The target was a GIY-YIG nuclease family protein from Bacillota.

Target sequence: MDDYEFKGVKLTPKVFEKLLIQLFDGKQFERKDAIDKIRKYHVENGGIVEENRDLVSVFKKASQNLKSSNSGLTNKSYGDWELHYQVKELQGVVEHVEDKTIDYAVDEIFGSGDNSVYLYYYDIYKRLAEEHGETTWPCKIGRTDRDPIQRVIGQAGTCYPELPHVALIIHCDDSSLLENAVHNVLKAQNKWMSSAPGTEWFVTSPDKVKKIYFMIQEEK

Starting minibinder sequence: SEEEERERRRQEYARIFRRAMRLLKEEGGLEVVIKYLQYVIEYAEHNDVVSTEDVKKVFEEVMGE

A model of the two together, with the target as the first chain:
Amino acid sequence: MDDYEFKGVKLTPKVFEKLLIQLFDGKQFERKDAIDKIRKYHVENGGIVEENRDLVSVFKKASQNLKSSNSGLTNKSYGDWELHYQVKELQGVVEHVEDKTIDYAVDEIFGSGDNSVYLYYYDIYKRLAEEHGETTWPCKIGRTDRDPIQRVIGQAGTCYPELPHVALIIHCDDSSLLENAVHNVLKAQNKWMSSAPGTEWFVTSPDKVKKIYFMIQEEK
Amino acid sequence: SEEEERERRRQEYARIFRRAMRLLKEEGGLEVVIKYLQYVIEYAEHNDVVSTEDVKKVFEEVMGE
Repeated sequence: MDDYEFKGVKLTPKVFEKLLIQLFDGKQFERKDAIDKIRKYHVENGGIVEENRDLVSVFKKASQNLKSSNSGLTNKSYGDWELHYQVKELQGVVEHVEDKTIDYAVDEIFGSGDNSVYLYYYDIYKRLAEEHGETTWPCKIGRTDRDPIQRVIGQAGTCYPELPHVALIIHCDDSSLLENAVHNVLKAQNKWMSSAPGTEWFVTSPDKVKKIYFMIQEEK
Repeated sequence: SEEEERERRRQEYARIFRRAMRLLKEEGGLEVVIKYLQYVIEYAEHNDVVSTEDVKKVFEEVMGE
């Protein structure tokens, strides 16, 4: 009874993450069911849930953190989730990135602010598209509130024999809003690679994403 | 304050949403706009940056132009 780690602790996104791993590893679940079970479990073991706490918001933050750390959380469809938790040292990404100093060339950098939206791709996919006369290829479009080059290096790890080609870094004040805006435009245009790992791969190009950015950010 | 920051984010997203919807209406017509609305509503359910009422308002405005 006295060994509950979060006895007397509020149900924060960080606590919710740990409970989600503990209770739902290896399971498929709906958001509502996860919220209800975790709230009940936390309170039953002596944790605190503030009256009027927005647990949907807590879930959103926790799931975002697990997705961004590559911890095995997958959104299969609206409201449906699956978790196969991966131990961080098995990911290998942090250790390999720390061993290298990389002088990264970036094609274009624009905007201002301490957040970033970035676009990268692997050259082989661009070359293949060009050989077939196409002007779009698989591009990853993500965001960070830290150094975008370090974010890209962390995602790439050592699984490929070449580094990602970073075509765009767009500095902004709120990368969550900007990334979502770009993603939703591309999804509406049927450019989303929904079967790719994660949620950030699109068949597009740096030029097309740049045009979307200027259309949605600048006043004419 | 937190409430002022939330309102600022909502106003920013509303501007972005309106501009994106106009772009998509002009390039892809109603079908593409409806798909865009579905993704915007999904985002609204996971975040505090846009309300369903705001989405309806902007949709009616843009489609009535």

All structures and effects on binding described here were computed, so they are plausible estimates rather than measurements.

Round 1 applied R9Q/Y36M to the starting design, the first template. The binder's Arg9, in helix 1, formed a salt bridge with target Asp174 and touched Leu177, while Tyr36, in helix 2, lay against target Asn184, Val185 and Ala188. The variant came out far behind in the prediction and could not be placed reliably. Losing the charge pair, the aromatic ring or both may have been responsible.

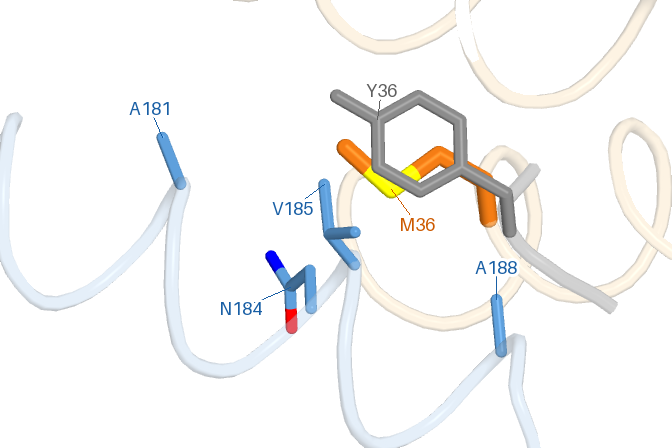
Y36M near target Asn184, Val185 and Ala188, with the old side chain gray, the new one orange and target residues blue. Each close-up shows one of several predicted models, with close polar atoms joined by dashes; a bond that most other predictions lack is treated as absent in the text.

Round 2 tested Y39F/V49A. Tyr39 in helix 2 rested on target Asn184 and Lys187, and Val49 in the loop touched target Leu177. Binding was predicted to diminish. Phe39 kept tyrosine's partners, but Ala49 made no lasting contact and the binder's Arg9 also left Leu177, suggesting poorer coverage of that hydrophobic side chain.

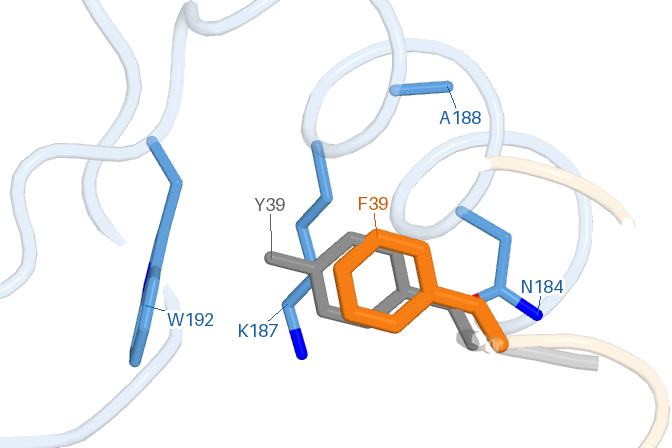
Y39F beside target Asn184, Lys187 and Trp192.

Round 3 brought V32T/E42N to helix 2, where Val32 touched target Ala188 and Glu42 had no regular partner. The prediction was essentially unchanged, and the template stayed. Threonine, similar in shape to valine, still reached Ala188, while Asn42 remained unengaged.

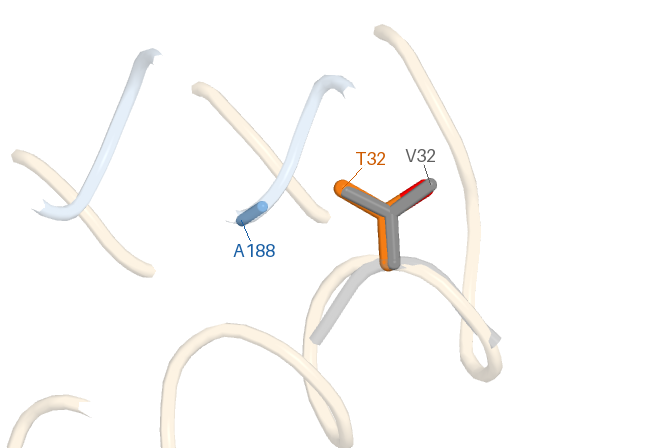
V32T next to target Ala188.

In round 4, E12K/L24I altered helix 1, where Glu12 contacted target Leu177 and Leu24 contacted target Val185 and Gln189. This variant came out level in the prediction and was not adopted. Lys12 still met Leu177, and Ile24 kept Val185 but lost Gln189. The main hydrophobic contacts survived, which may explain the tolerance.

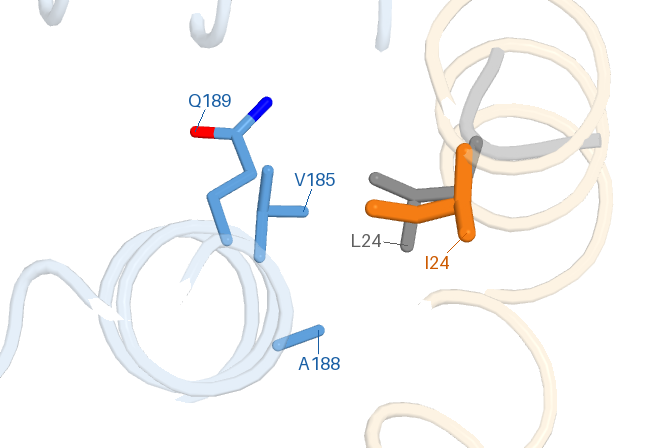
L24I near target Val185, Ala188 and Gln189.

Round 5, Y39R/E45D, replaced the ring lying on target Asn184 and Lys187, along with a helix 2 glutamate that had no steady partner. Predicted binding diminished sharply, and no dependable pose emerged. A positive arginine beside Lys187 was a plausible cause, though the substitutions were not separated.

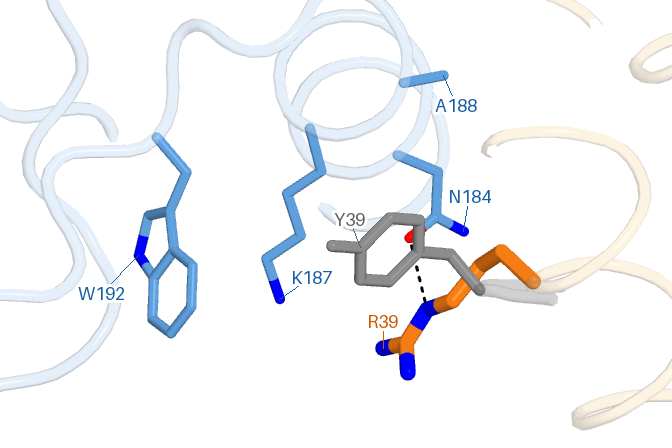
Y39R beside target Asn184, Lys187 and Trp192.

Round 6 combined Y39Q/Y43N. Tyr39 covered target Asn184 and Lys187, while Tyr43, a turn further along, hydrogen-bonded to target Ser176 and leaned on Asn180. The pair came out behind in the prediction. Gln39 retained only Lys187, Asn43 bonded to Asn184 instead, and the binder's Val49 lost Leu177. Smaller amides probably could not replace the rings' broad surfaces.

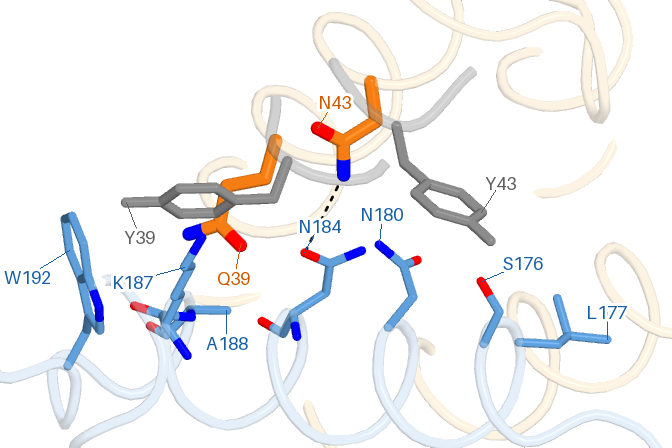
Y39Q/Y43N near target Ser176, Asn180, Asn184 and Lys187.

Round 7 introduced L24Q/E42I, changing the leucine against target Val185 and Gln189 and the unengaged Glu42. It was predicted to diminish binding, and the pose became uncertain. Polar glutamine may have suited Val185 poorly, given that isoleucine had been tolerated there.

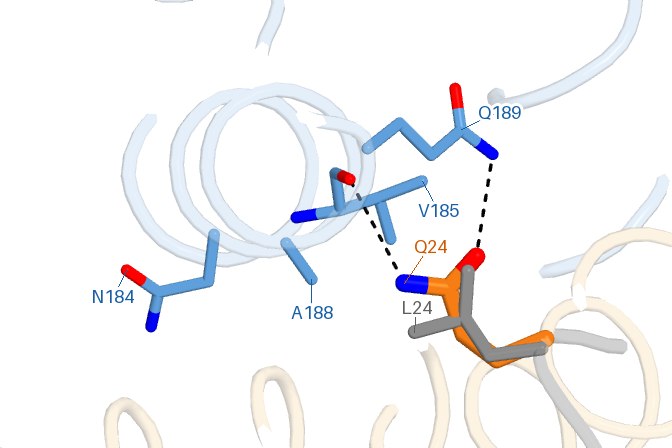
L24Q near target Val185, Ala188 and Gln189.

Round 8 made the single substitution A44E, at a helix 2 position without steady target contact. The variant fell behind in the prediction. Glu44 found no partner either, but binder Ile16 lost target Ile216, and binder Arg19 lost its bond to the Met215 backbone. The contacts did not explain this distant effect.

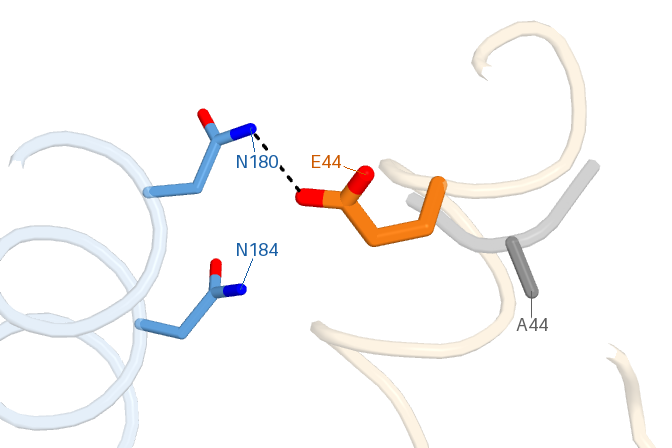
A44E with target Asn180 and Asn184.

Round 9 tried R19M/Y36T. Arg19 in helix 1 hydrogen-bonded to the backbone of target Met215 and Glu218 and lay against Ile216 and Glu218, while Tyr36 covered target Asn184, Val185 and Ala188. A large drop in binding was predicted, with no reliable placement. Methionine's side chain cannot donate those hydrogen bonds and threonine is much smaller than tyrosine, so either could have contributed.

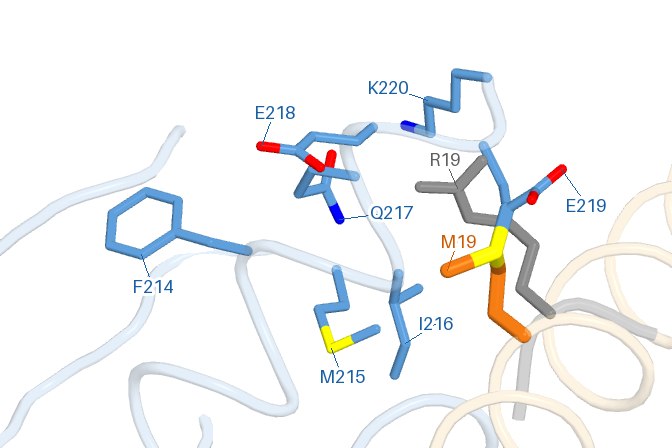
R19M near target Met215, Ile216 and Glu218.

Round 10 tested I16L alone, in helix 1, where isoleucine touched only target Ile216. It was predicted to boost binding greatly and became the template. Leu16 reached target Leu177, Leu178, Ala181, Ile216 and Gln217. Leucine branches further from the backbone than isoleucine, which probably let it fit this largely hydrophobic patch better. The gain came even though binder Tyr43 lost its bond to Ser176.

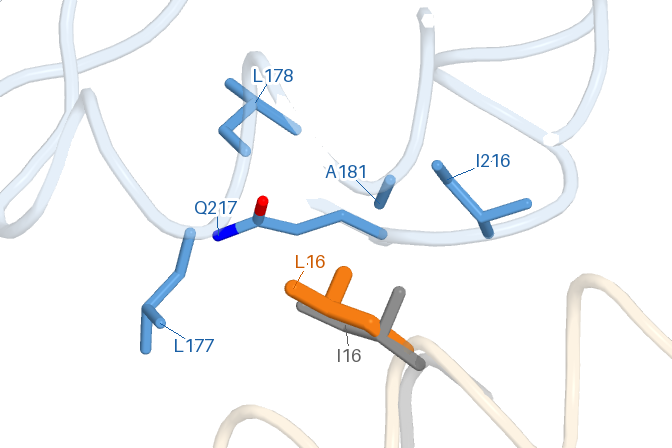
I16L among target Leu177, Leu178, Ala181, Ile216 and Gln217.

Round 11, L16D/L24Y, changed the leucine in that patch and the one on target Val185 and Gln189. The result was far behind in the prediction, without a trustworthy pose. Burying a charge among hydrophobic residues is costly, and the bulkier Tyr24 may have added crowding.

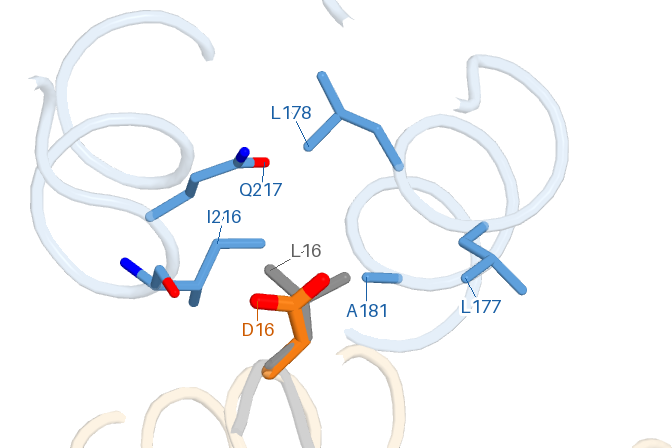
L16D, laid onto the earlier design's pose, among target Leu177, Ala181 and Ile216.

In round 12, the substitutions were A20S/K35R. Ala20 in helix 1 grazed target Val185 and Ile216, while Lys35 in helix 2 touched target Ala188 and hydrogen-bonded to Asn190. The pair came out ahead in the prediction, and both were carried forward. Arg35 kept lysine's contacts and added a bond to the Ala188 backbone, while Ser20 made only light contact, now including Ala181. Binder Arg15 also gained a salt bridge with target Glu218. The added polar links may have helped, but neither substitution was tested alone.

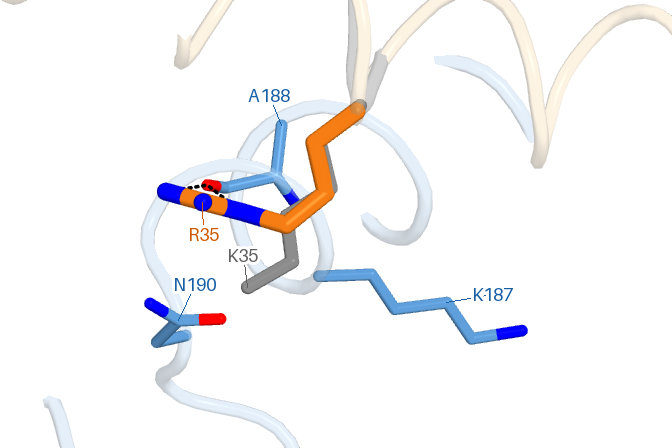
K35R near target Lys187, Ala188 and Asn190.

Round 13 applied E12D/E27K to helix 1. Glu12 lay on target Leu177, close to the like-charged Asp174, and Glu27 hydrogen-bonded to target Gln189. Predicted binding diminished. The shorter Asp12 hardly reached Leu177, and Lys27 had no steady partner, so either loss could have mattered.

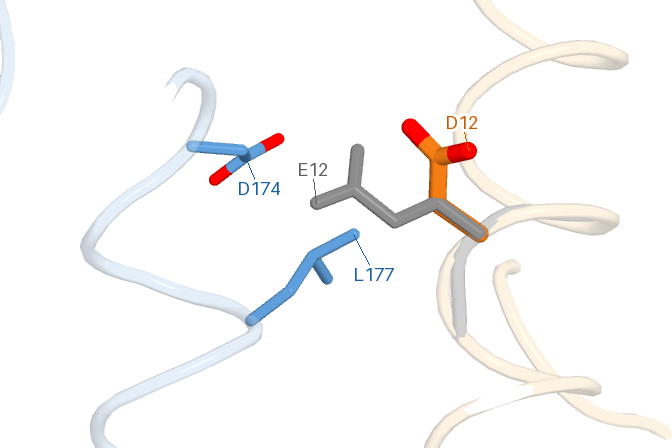
E12D beside target Asp174 and Leu177.

Round 14 paired R19N/V50A. In this template, Arg19 bonded to the backbone of target Met215 and Ile216 and rested on Ile216 and Glu218, while the loop residue Val50 had no regular contact. The prediction put the variant ahead, making it the template. Asn19 bonded to the backbone of Ile216 and Glu218 and still touched Ile216, while Ala50 stayed unengaged. Binder Arg15 traded its salt bridge for hydrogen bonds to target Gln217. A compact amide may have suited the end of this target helix, although V50A could also have contributed.

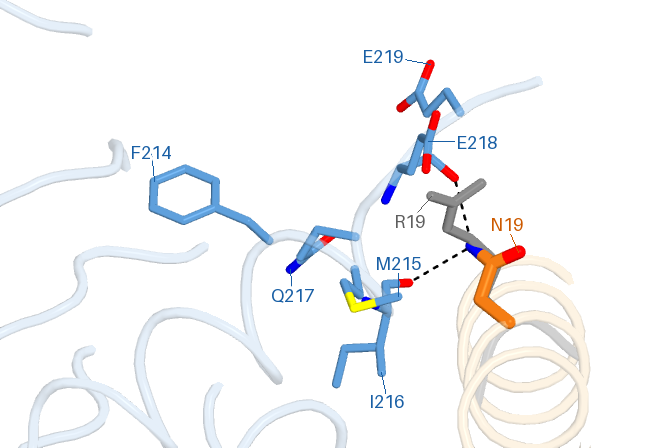
R19N near target Met215, Ile216, Gln217 and Glu218.

Round 15 examined Y36F/V49T. Tyr36 lay across target Asn184, Val185 and Ala188, and Val49 by then only brushed target Leu177. The variant came out far behind in the prediction. Both new residues kept the old contacts, although binder Tyr43 lost a bond to the Ser176 backbone. So small a change in contacts did not account for so large a drop.

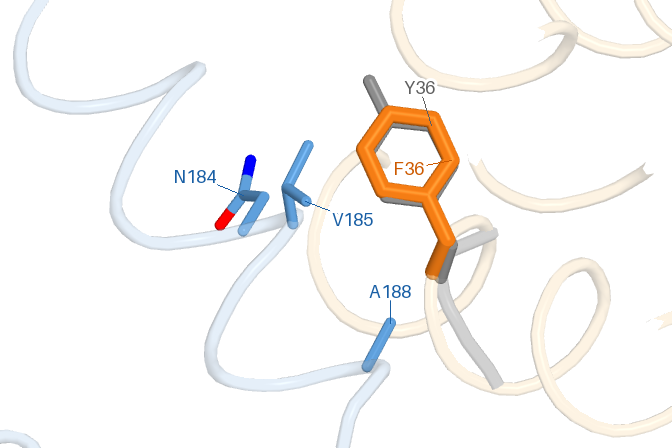
Y36F near target Asn184, Val185 and Ala188, with the old binder laid onto the new pose.

Round 16 tested S20V/Y39F. Ser20 lightly touched target Ala181, Val185 and Ile216, and Tyr39 rested on target Asn184 and Lys187. Binding was predicted to diminish greatly. Phe39 kept its partners and Val20 pressed on Val185 and Ile216, but binder Leu24 and Tyr36 both lost Val185, and Tyr13 lost its bond to target Asn180. Valine may have wedged the surfaces apart, though the missing hydroxyl at 39 could also have mattered.

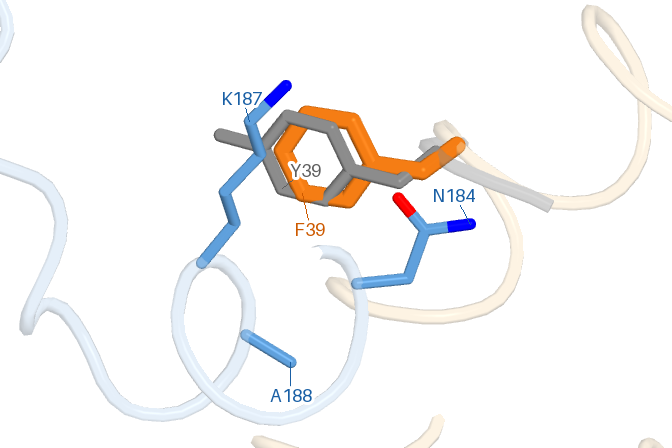
Y39F beside target Asn184, Lys187 and Ala188.

Round 17 made N19R/Y39D, replacing the asparagine bonded to the backbone of target Ile216 and Glu218 and the tyrosine on target Asn184 and Lys187. It came out behind in the prediction. Arg19 touched Ile216 and Glu218 without those bonds, and Asp39 scarcely reached tyrosine's partners. Binder Arg15 and Arg35 also lost bonds to Gln217 and Asn190, respectively, so both helices seemed less well anchored.

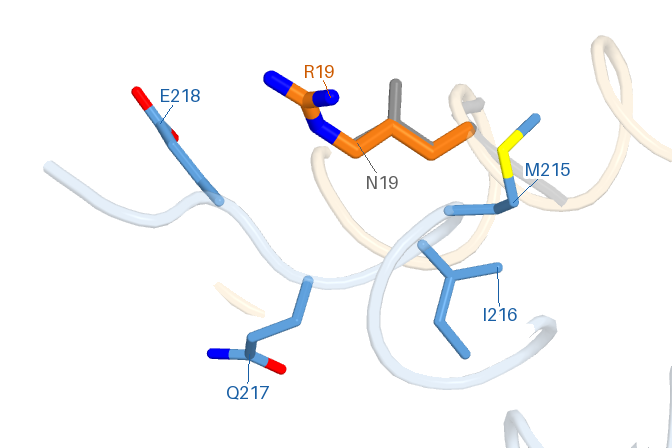
N19R near target Met215, Ile216, Gln217 and Glu218.

The best design was the round 14 template, carrying I16L/R19N/A20S/K35R/V50A. It came out far ahead of the start in the prediction, with a confidently modelled interface.

Final sequence: SEEEERERRRQEYARLFRNSMRLLKEEGGLEVVIRYLQYVIEYAEHNDVASTEDVKKVFEEVMGE

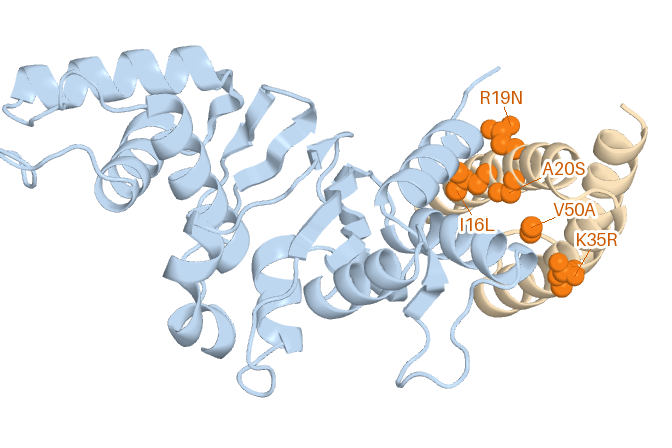
The final complex, with the target pale blue, the binder pale orange and side chains differing from the start as orange spheres.

Overall, the predictions favored a hydrophobic center on this target. The clearest preference was for binder Leu16 against target Leu177, Ala181 and Ile216. Beside it, they favored a small residue at 20 and leucine or isoleucine at 24, against target Val185. Binder Tyr36, Tyr39 and Tyr43 covered the target helix from Ser176 to Ala188. Every variant replacing one of them fell behind, even with phenylalanine, although each carried a second substitution.

Around this center, the favored design used polar binder side chains: Arg9 for target Asp174, Arg15 for Gln217, Asn19 for the backbone of Ile216 and Glu218, Glu27 for Gln189 and Lys211, and Arg35 for Ala188 and Asn190. The predictions argued against charge at 16, glutamate at 44 and, more tentatively, extra bulk at 20, glutamine or tyrosine at 24, and shorter side chains at 12 and 49, next to target Leu177.